# Fitting a helical minibinder to a YraN family protein

The chemical problem at this site was one of mixed character. The target, a YraN family protein from an Actinomycetes bacterium, presented aromatic and aliphatic side chains on strands and helices, interspersed with charged ones. A three-helix minibinder had to cover the greasy surface without stranding polar groups away from water. All structures and binding outcomes here were computed, and none was tested by experiment.

Target sequence: MAREHLERLGYRLVARNHRTRLGEIDLIMRTDATLIFVEVKTRRSRYSDAPWDSLHEQKRRQVRRLASAFLSECRLSQSPRNLRFDAIGILLDCQGRLIRLDHIENAF

Starting binder: SSLQANALAYVSLIHFLAKEVKPDEREEFAAVVERAKKKFKEEVKADTEEEKKVKEDFEDEMDEIIEELRQ

Predicted structure:
Amino acid sequence: MAREHLERLGYRLVARNHRTRLGEIDLIMRTDATLIFVEVKTRRSRYSDAPWDSLHEQKRRQVRRLASAFLSECRLSQSPRNLRFDAIGILLDCQGRLIRLDHIENAF
Amino acid sequence: SSLQANALAYVSLIHFLAKEVKPDEREEFAAVVERAKKKFKEEVKADTEEEKKVKEDFEDEMDEIIEELRQ
């Protein structure tokens, strides 16, 4: 569902369930210029939380600044110029049908 | 956890770019990764034990990438 939503918007899949020592990224997608890291949260028959409160933090992150500086120092052919960190919330009914999809660009 | 999420994304970027590196770019990219590891170590605050673990894991991932690039 989340991958198909992003593909309909024109993003291309780079990886699914990419694991590292620090954890797993659900989806990595791209355009020609942008690499997009996506977290997906799926819930069923409940809508108990304000959408993505923990992802609404607006302050700049030191690590994001370091990542952007890395990209500008790194001059590989075909490297993306921009990073983006998105969140996708999926709410399903008890039969697994989509009730709602929320896509939050630059969520963190 | 905010540190973990952002560090995870940063590591994943470096892994992705390392796969795109051509043989004649390997040593130059390894040097960039080495500098990135040093900056992260020096500039990123880790106050809790969880955050200290994140820092250690980041540095370990960078060491592995550098080792592979230099083989």

A script chose the substitutions, always in the binder, and made them on the best design so far, called the working design.

## Methionine in place of Asn6, serine in place of Glu20

All told, this variant was predicted to bind more strongly, and it became the working design. Both positions lay in helix 1. Asn6 had touched the target's Val63; Met6 also reached Arg60, Arg64 and Phe108, as a flexible, nonpolar chain might. Ser20 gave up a marginal contact. This design alone could not apportion the credit.

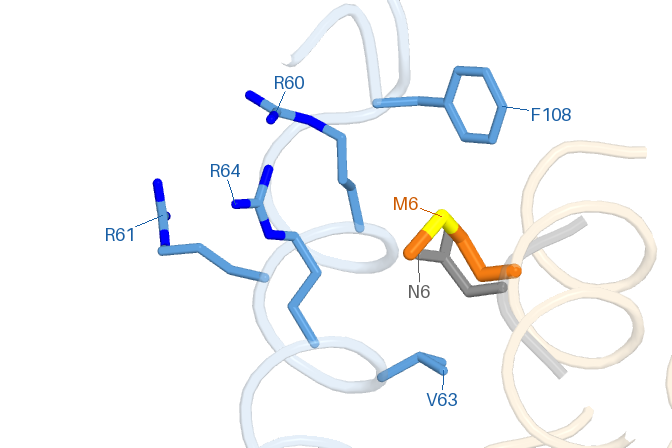
Methionine in place of Asn6 near target Arg60, Val63 and Phe108, with the old side chain gray, the new orange and target residues blue. The close-ups each come from a single predicted structure, whose polar contacts are dashed; the discussion ignores those that don't recur across predictions.

## Asparagine in place of Tyr10, lysine in place of Glu61

Against the working design, this was by far the weaker predicted binder, with no reliable docked structure. Tyr10, in helix 1, had rested against the target's Val63, Leu66, Ala67 and Phe70. Glu61, in helix 3, had paired with target Arg21. Losing the ring or reversing the charge could each have been responsible.

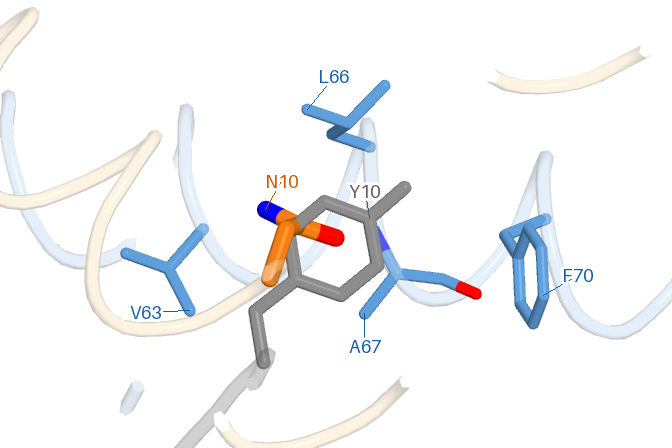
Asparagine in place of Tyr10, with target Val63, Leu66, Ala67 and Phe70.

## Methionine in place of Ala36, proline in place of Phe58

These substitutions rendered the binder much less potent in prediction, and its placement became uncertain. Ala36, in helix 2, had sat against the target's Phe70, perhaps leaving little room for methionine. Phe58 had only grazed the target, but proline could have disrupted helix 3.

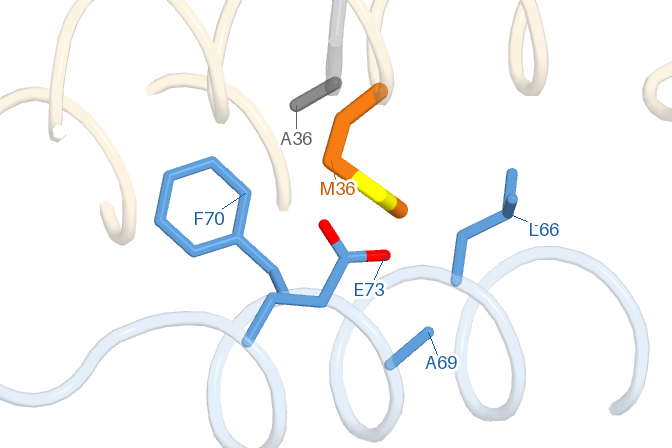
Methionine in place of Ala36, with target Phe70 and Glu73.

## Isoleucine in place of Ser12, asparagine in place of Arg35

Overall, this variant was predicted to bind more weakly. In helix 1, Ile12 added the target's His18, Ile25 and Ile28 to serine's contact with Phe37. In helix 2, the shorter, neutral Asn35 lost arginine's salt bridge to target Glu73. Wider contact did not guarantee a better design.

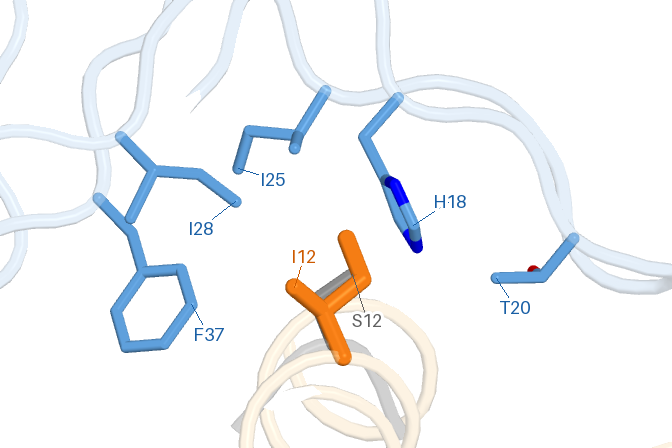
Isoleucine in place of Ser12, with target His18, Ile25, Ile28 and Phe37.

## Phenylalanine in place of Ile14, leucine in place of Ala36

Compared with the working design, this was a far weaker predicted binder, lacking any dependable docking position. Ile14, in helix 1, and Ala36 had both touched the target's Phe70, so enlarging them together may have crowded that ring.

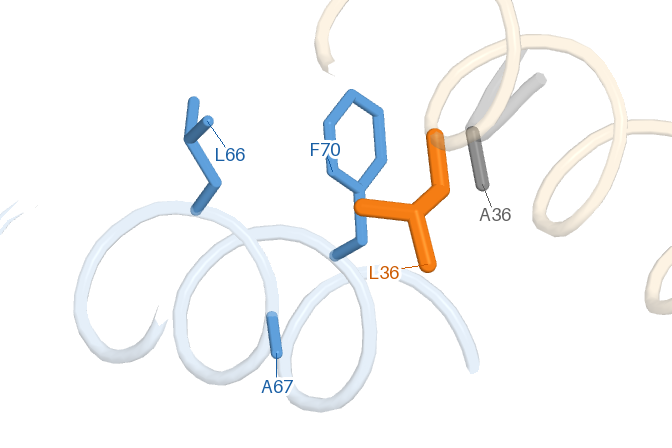
Leucine in place of Ala36, with target Leu66, Ala67 and Phe70.

## Aspartate in place of Phe16, serine in place of Ala36

This pair lowered predicted potency. Phe16, in helix 1, had covered the target's Val14 and Leu35, which aspartate only brushed, and Ser36 drew away from target Phe70. Both substitutions offered polar groups to hydrophobic surfaces, a plausible cost.

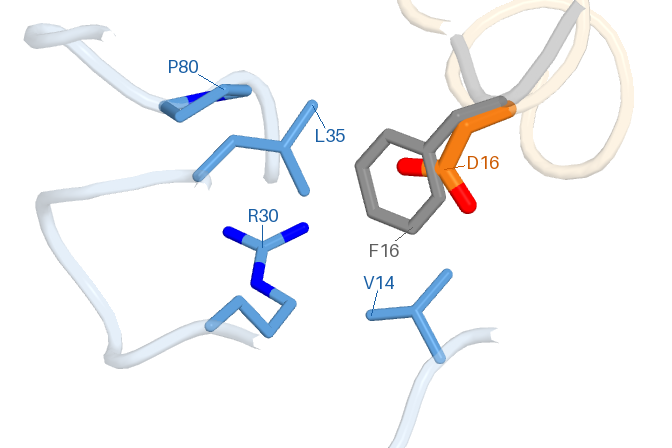
Aspartate in place of Phe16, with target Val14, Arg30 and Leu35.

## Lysine in place of His15, glutamate in place of Asp57

On balance, this variant was predicted to bind about as before. Lys15, in helix 1, loosened histidine's contact with the target's His18. Glu57, in helix 3, kept target Leu22 but lost Arg21. Neither lost contact appeared essential.

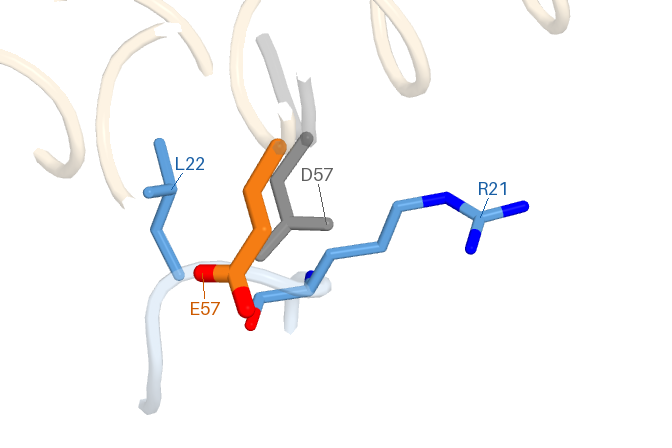
Glutamate in place of Asp57, with target Arg21 and Leu22.

## Serine in place of Ala9

Beside the working design, this was neither stronger nor weaker in prediction. Ser9, in helix 1, retained alanine's contact with the target's Phe85 and added Phe37, so a small hydroxyl seemed tolerable there.

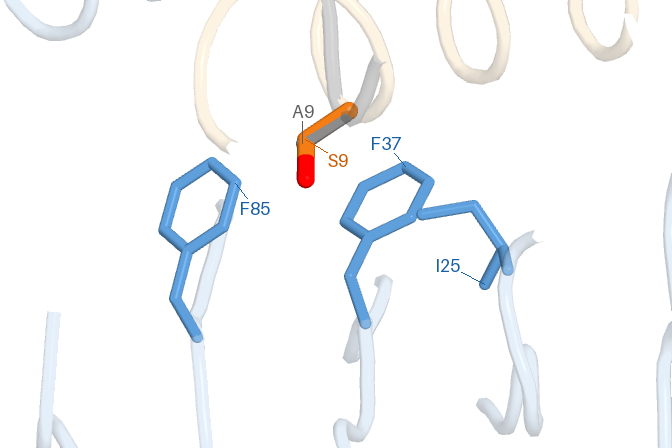
Serine in place of Ala9, with target Phe37 and Phe85.

## Aspartate in place of Glu51

This substitution left predicted potency essentially unchanged. Either acid formed a salt bridge from helix 3 to the target's Lys59, so the extra length was apparently dispensable.

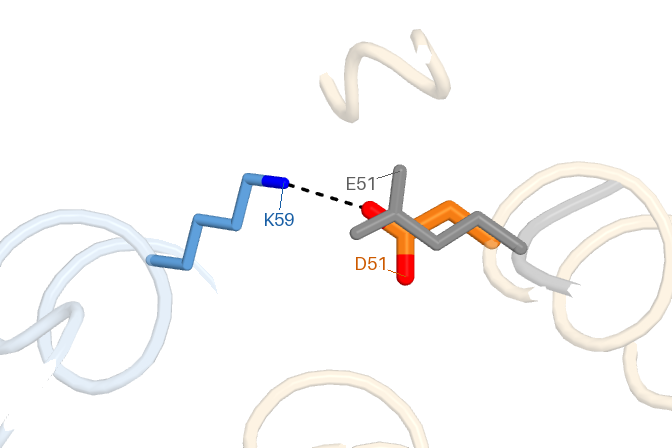
Aspartate in place of Glu51, with target Lys59.

## Valine in place of Leu13, histidine in place of Ala36

Taken together, these were predicted to weaken binding. Val13, in helix 1, kept leucine's contacts with the target's Phe37 and Leu83. His36 reached beyond target Phe70 to Ala69 and hydrogen-bonded to Glu73. However, the binder's Tyr10 lost Phe70, possibly displaced by the larger histidine.

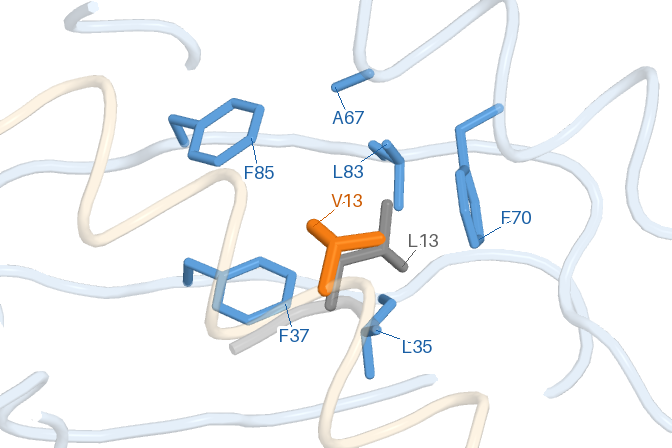
Valine in place of Leu13, with target Phe37 and Leu83.

## Asparagine in place of Ala9, alanine in place of Leu13

This was the stronger predicted binder, and it became the working design. Asn9 still touched the target's Phe85, and Ala13 still touched Phe37 and Leu83. Elsewhere, the binder's Ala5 gained target Phe108 and its Glu25 hydrogen-bonded to Ser77, while its Leu17 shed contacts. Helix 1 may have settled differently.

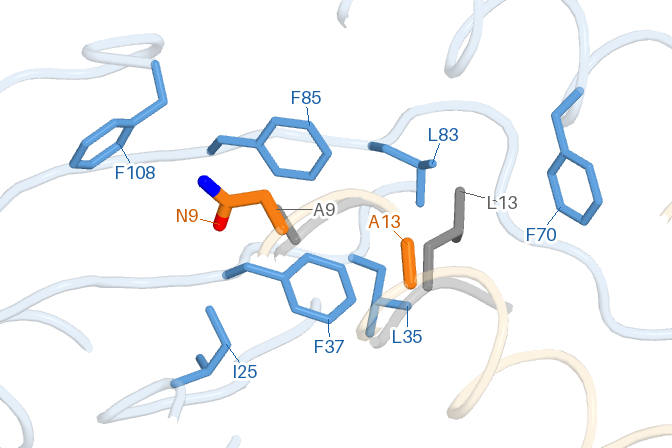
Asparagine in place of Ala9 and alanine in place of Leu13, with target Phe37, Leu83 and Phe85.

## Aspartate in place of Glu64

Shortening this helix 3 acid made the binder neither more nor less potent in prediction. Its salt bridge to the target's Arg21 survived, which probably explained the tolerance.

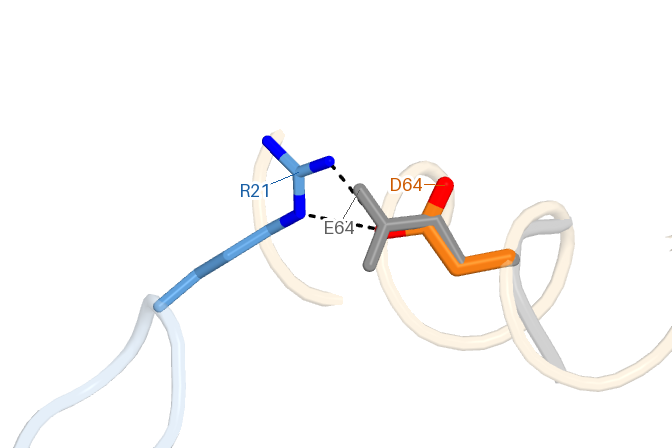
Aspartate in place of Glu64, with target Arg21.

## Isoleucine in place of Asn9, leucine in place of Tyr10

All told, this variant was predicted to bind far more weakly. Ile9 added the target's Phe37 to Phe85. Leu10 kept only target Ala67, losing Val63, Leu66, Phe70 and tyrosine's hydrogen bond to the Leu66 backbone. That loss looked costly, although removing Asn9 may also have mattered.

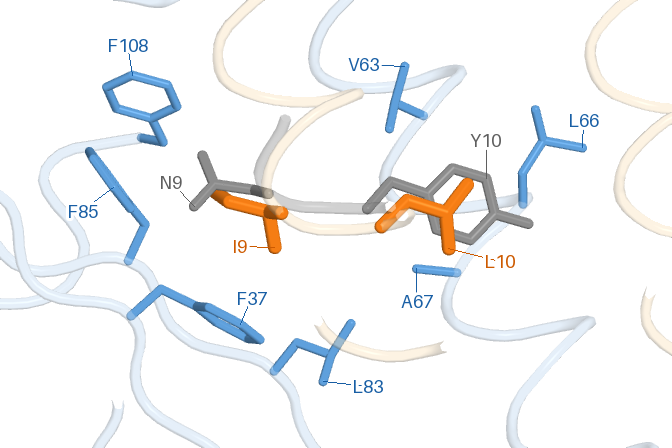
Isoleucine in place of Asn9 and leucine in place of Tyr10, with target Val63, Leu66, Ala67 and Phe85.

## Proline in place of Ser2, methionine in place of Glu61

Relative to the working design, this was the weaker predicted binder. Pro2, at the start of helix 1, lost serine's contact with the target's His56. Met61 lay against target Thr20, Arg21 and Leu22, but could not reproduce glutamate's salt bridge and backbone hydrogen bond with Arg21.

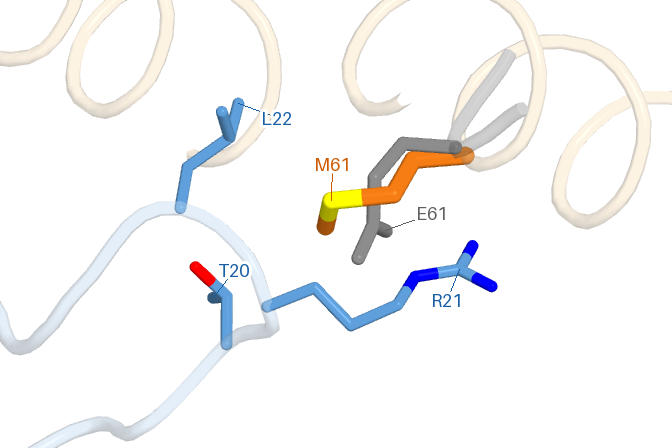
Methionine in place of Glu61, with target Thr20, Arg21 and Leu22.

## Alanine in place of Val21, tyrosine in place of Lys39

These substitutions reduced predicted potency. Ala21, in the loop after helix 1, scarcely reached the target's Leu76, which valine had covered. Tyr39, in helix 2, kept target Leu66 but forfeited lysine's salt bridge to Glu73. Either loss could have counted.

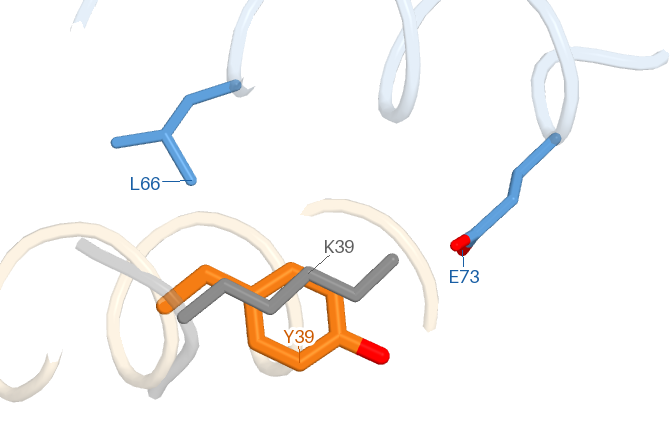
Tyrosine in place of Lys39, with target Leu66 and Glu73.

## Alanine in place of Ser12

This variant was predicted to bind more strongly, and it became the working design. Ala12 touched the target's Ile25 and Phe37, just as serine had, and the binder's Phe16 gained Phe37. Alanine probably helped by removing a hydroxyl from nonpolar surroundings and by favoring the helix.

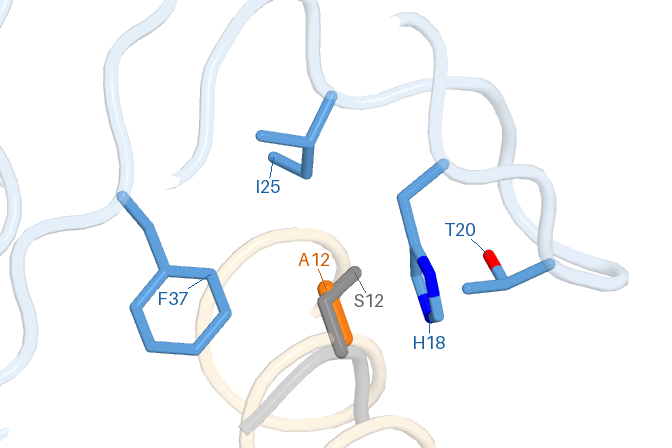
Alanine in place of Ser12, with target Ile25 and Phe37.

## Alanine in place of Asn9

Against the working design, this reversion was much the weaker predicted binder. Asn9 had by now spanned the target's Phe85 and Phe108; alanine touched Phe37 and Phe85. The binder's Phe16 and Glu25 also lost contacts. Since serine had merely matched alanine earlier, asparagine's reach may have mattered more than polarity alone.

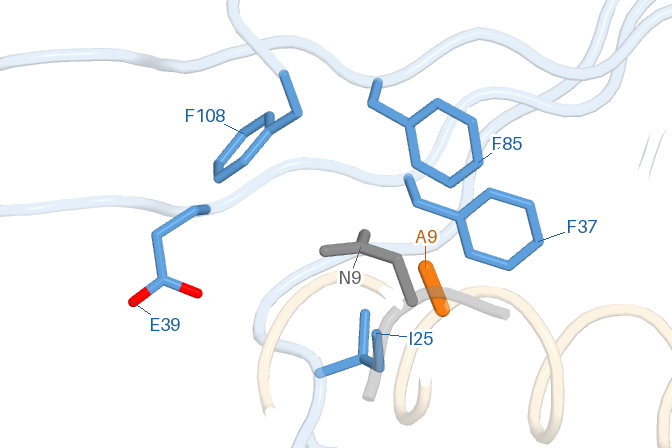
Alanine in place of Asn9, with target Phe37, Phe85 and Phe108.

## Asparagine in place of Met6

This reversion rendered the binder far less potent in prediction, isolating methionine's value. Both residues touched the target's Arg60, Val63 and Phe108, so their partners did not explain the difference. Methionine presumably buried more favorably than an amide, and the binder's Phe16 also lost target Ile28 and Phe37.

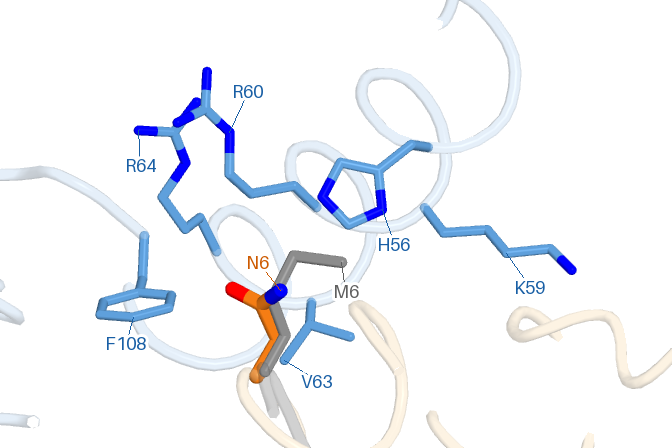
Asparagine in place of Met6, with target Arg60, Val63 and Phe108.

## Alanine in place of Arg35, valine in place of Phe58

Overall, this variant was predicted to bind far more weakly. Ala35 lost the salt bridge to the target's Glu73. Val58 gained firmer contact with target Leu22, but may have supported the binder's fold less well. The binder's Tyr10 also lost target Phe70 and its hydrogen bond to Leu66.

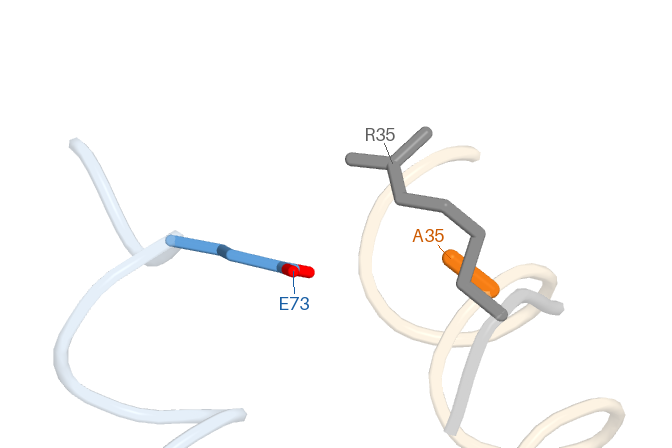
Alanine in place of Arg35, with target Glu73.

## What the predictions favored

The best design carried Met6, Asn9, Ala12, Ala13 and Ser20. It had a confidently modelled interface and was predicted to bind far better than the starting binder.

Final binder: SSLQAMALNYVAAIHFLAKSVKPDEREEFAAVVERAKKKFKEEVKADTEEEKKVKEDFEDEMDEIIEELRQ

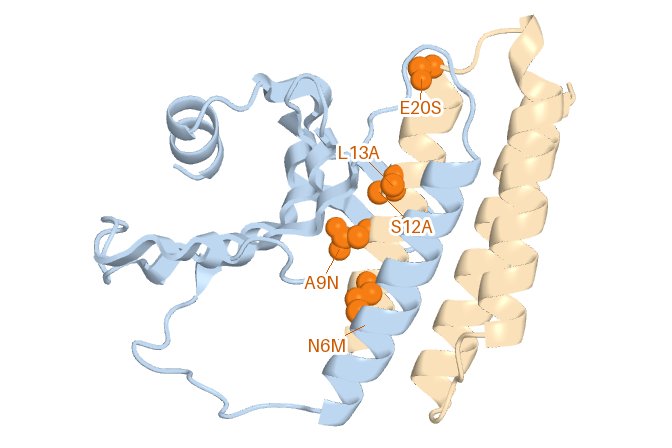
The final complex, with the target pale blue, the binder pale orange and side chains differing from the start as orange spheres.

Helix 1 carried the heart of the interface. Single substitutions favored methionine at binder position 6 against the target's Val63 and Phe108, asparagine at 9 against Phe85 and Phe108, and alanine at 12 against Ile25 and Phe37. Alanine at 13 and serine at 20 were never isolated.

Paired substitutions argued, less directly, for keeping the binder's aromatic Tyr10 and Phe16 on hydrophobic target surfaces, Val21 against target Leu76, and a small Ala36 near target Phe70. They also favored complementary charges: binder Arg35 and Lys39 facing target Glu73, and binder Glu61 facing target Arg21. Either acid served at binder positions 51 and 64.

The predictions counseled against crowding the target's Phe70, placing charge on its hydrophobic strands, removing salt bridges, or putting proline into the binder's helices.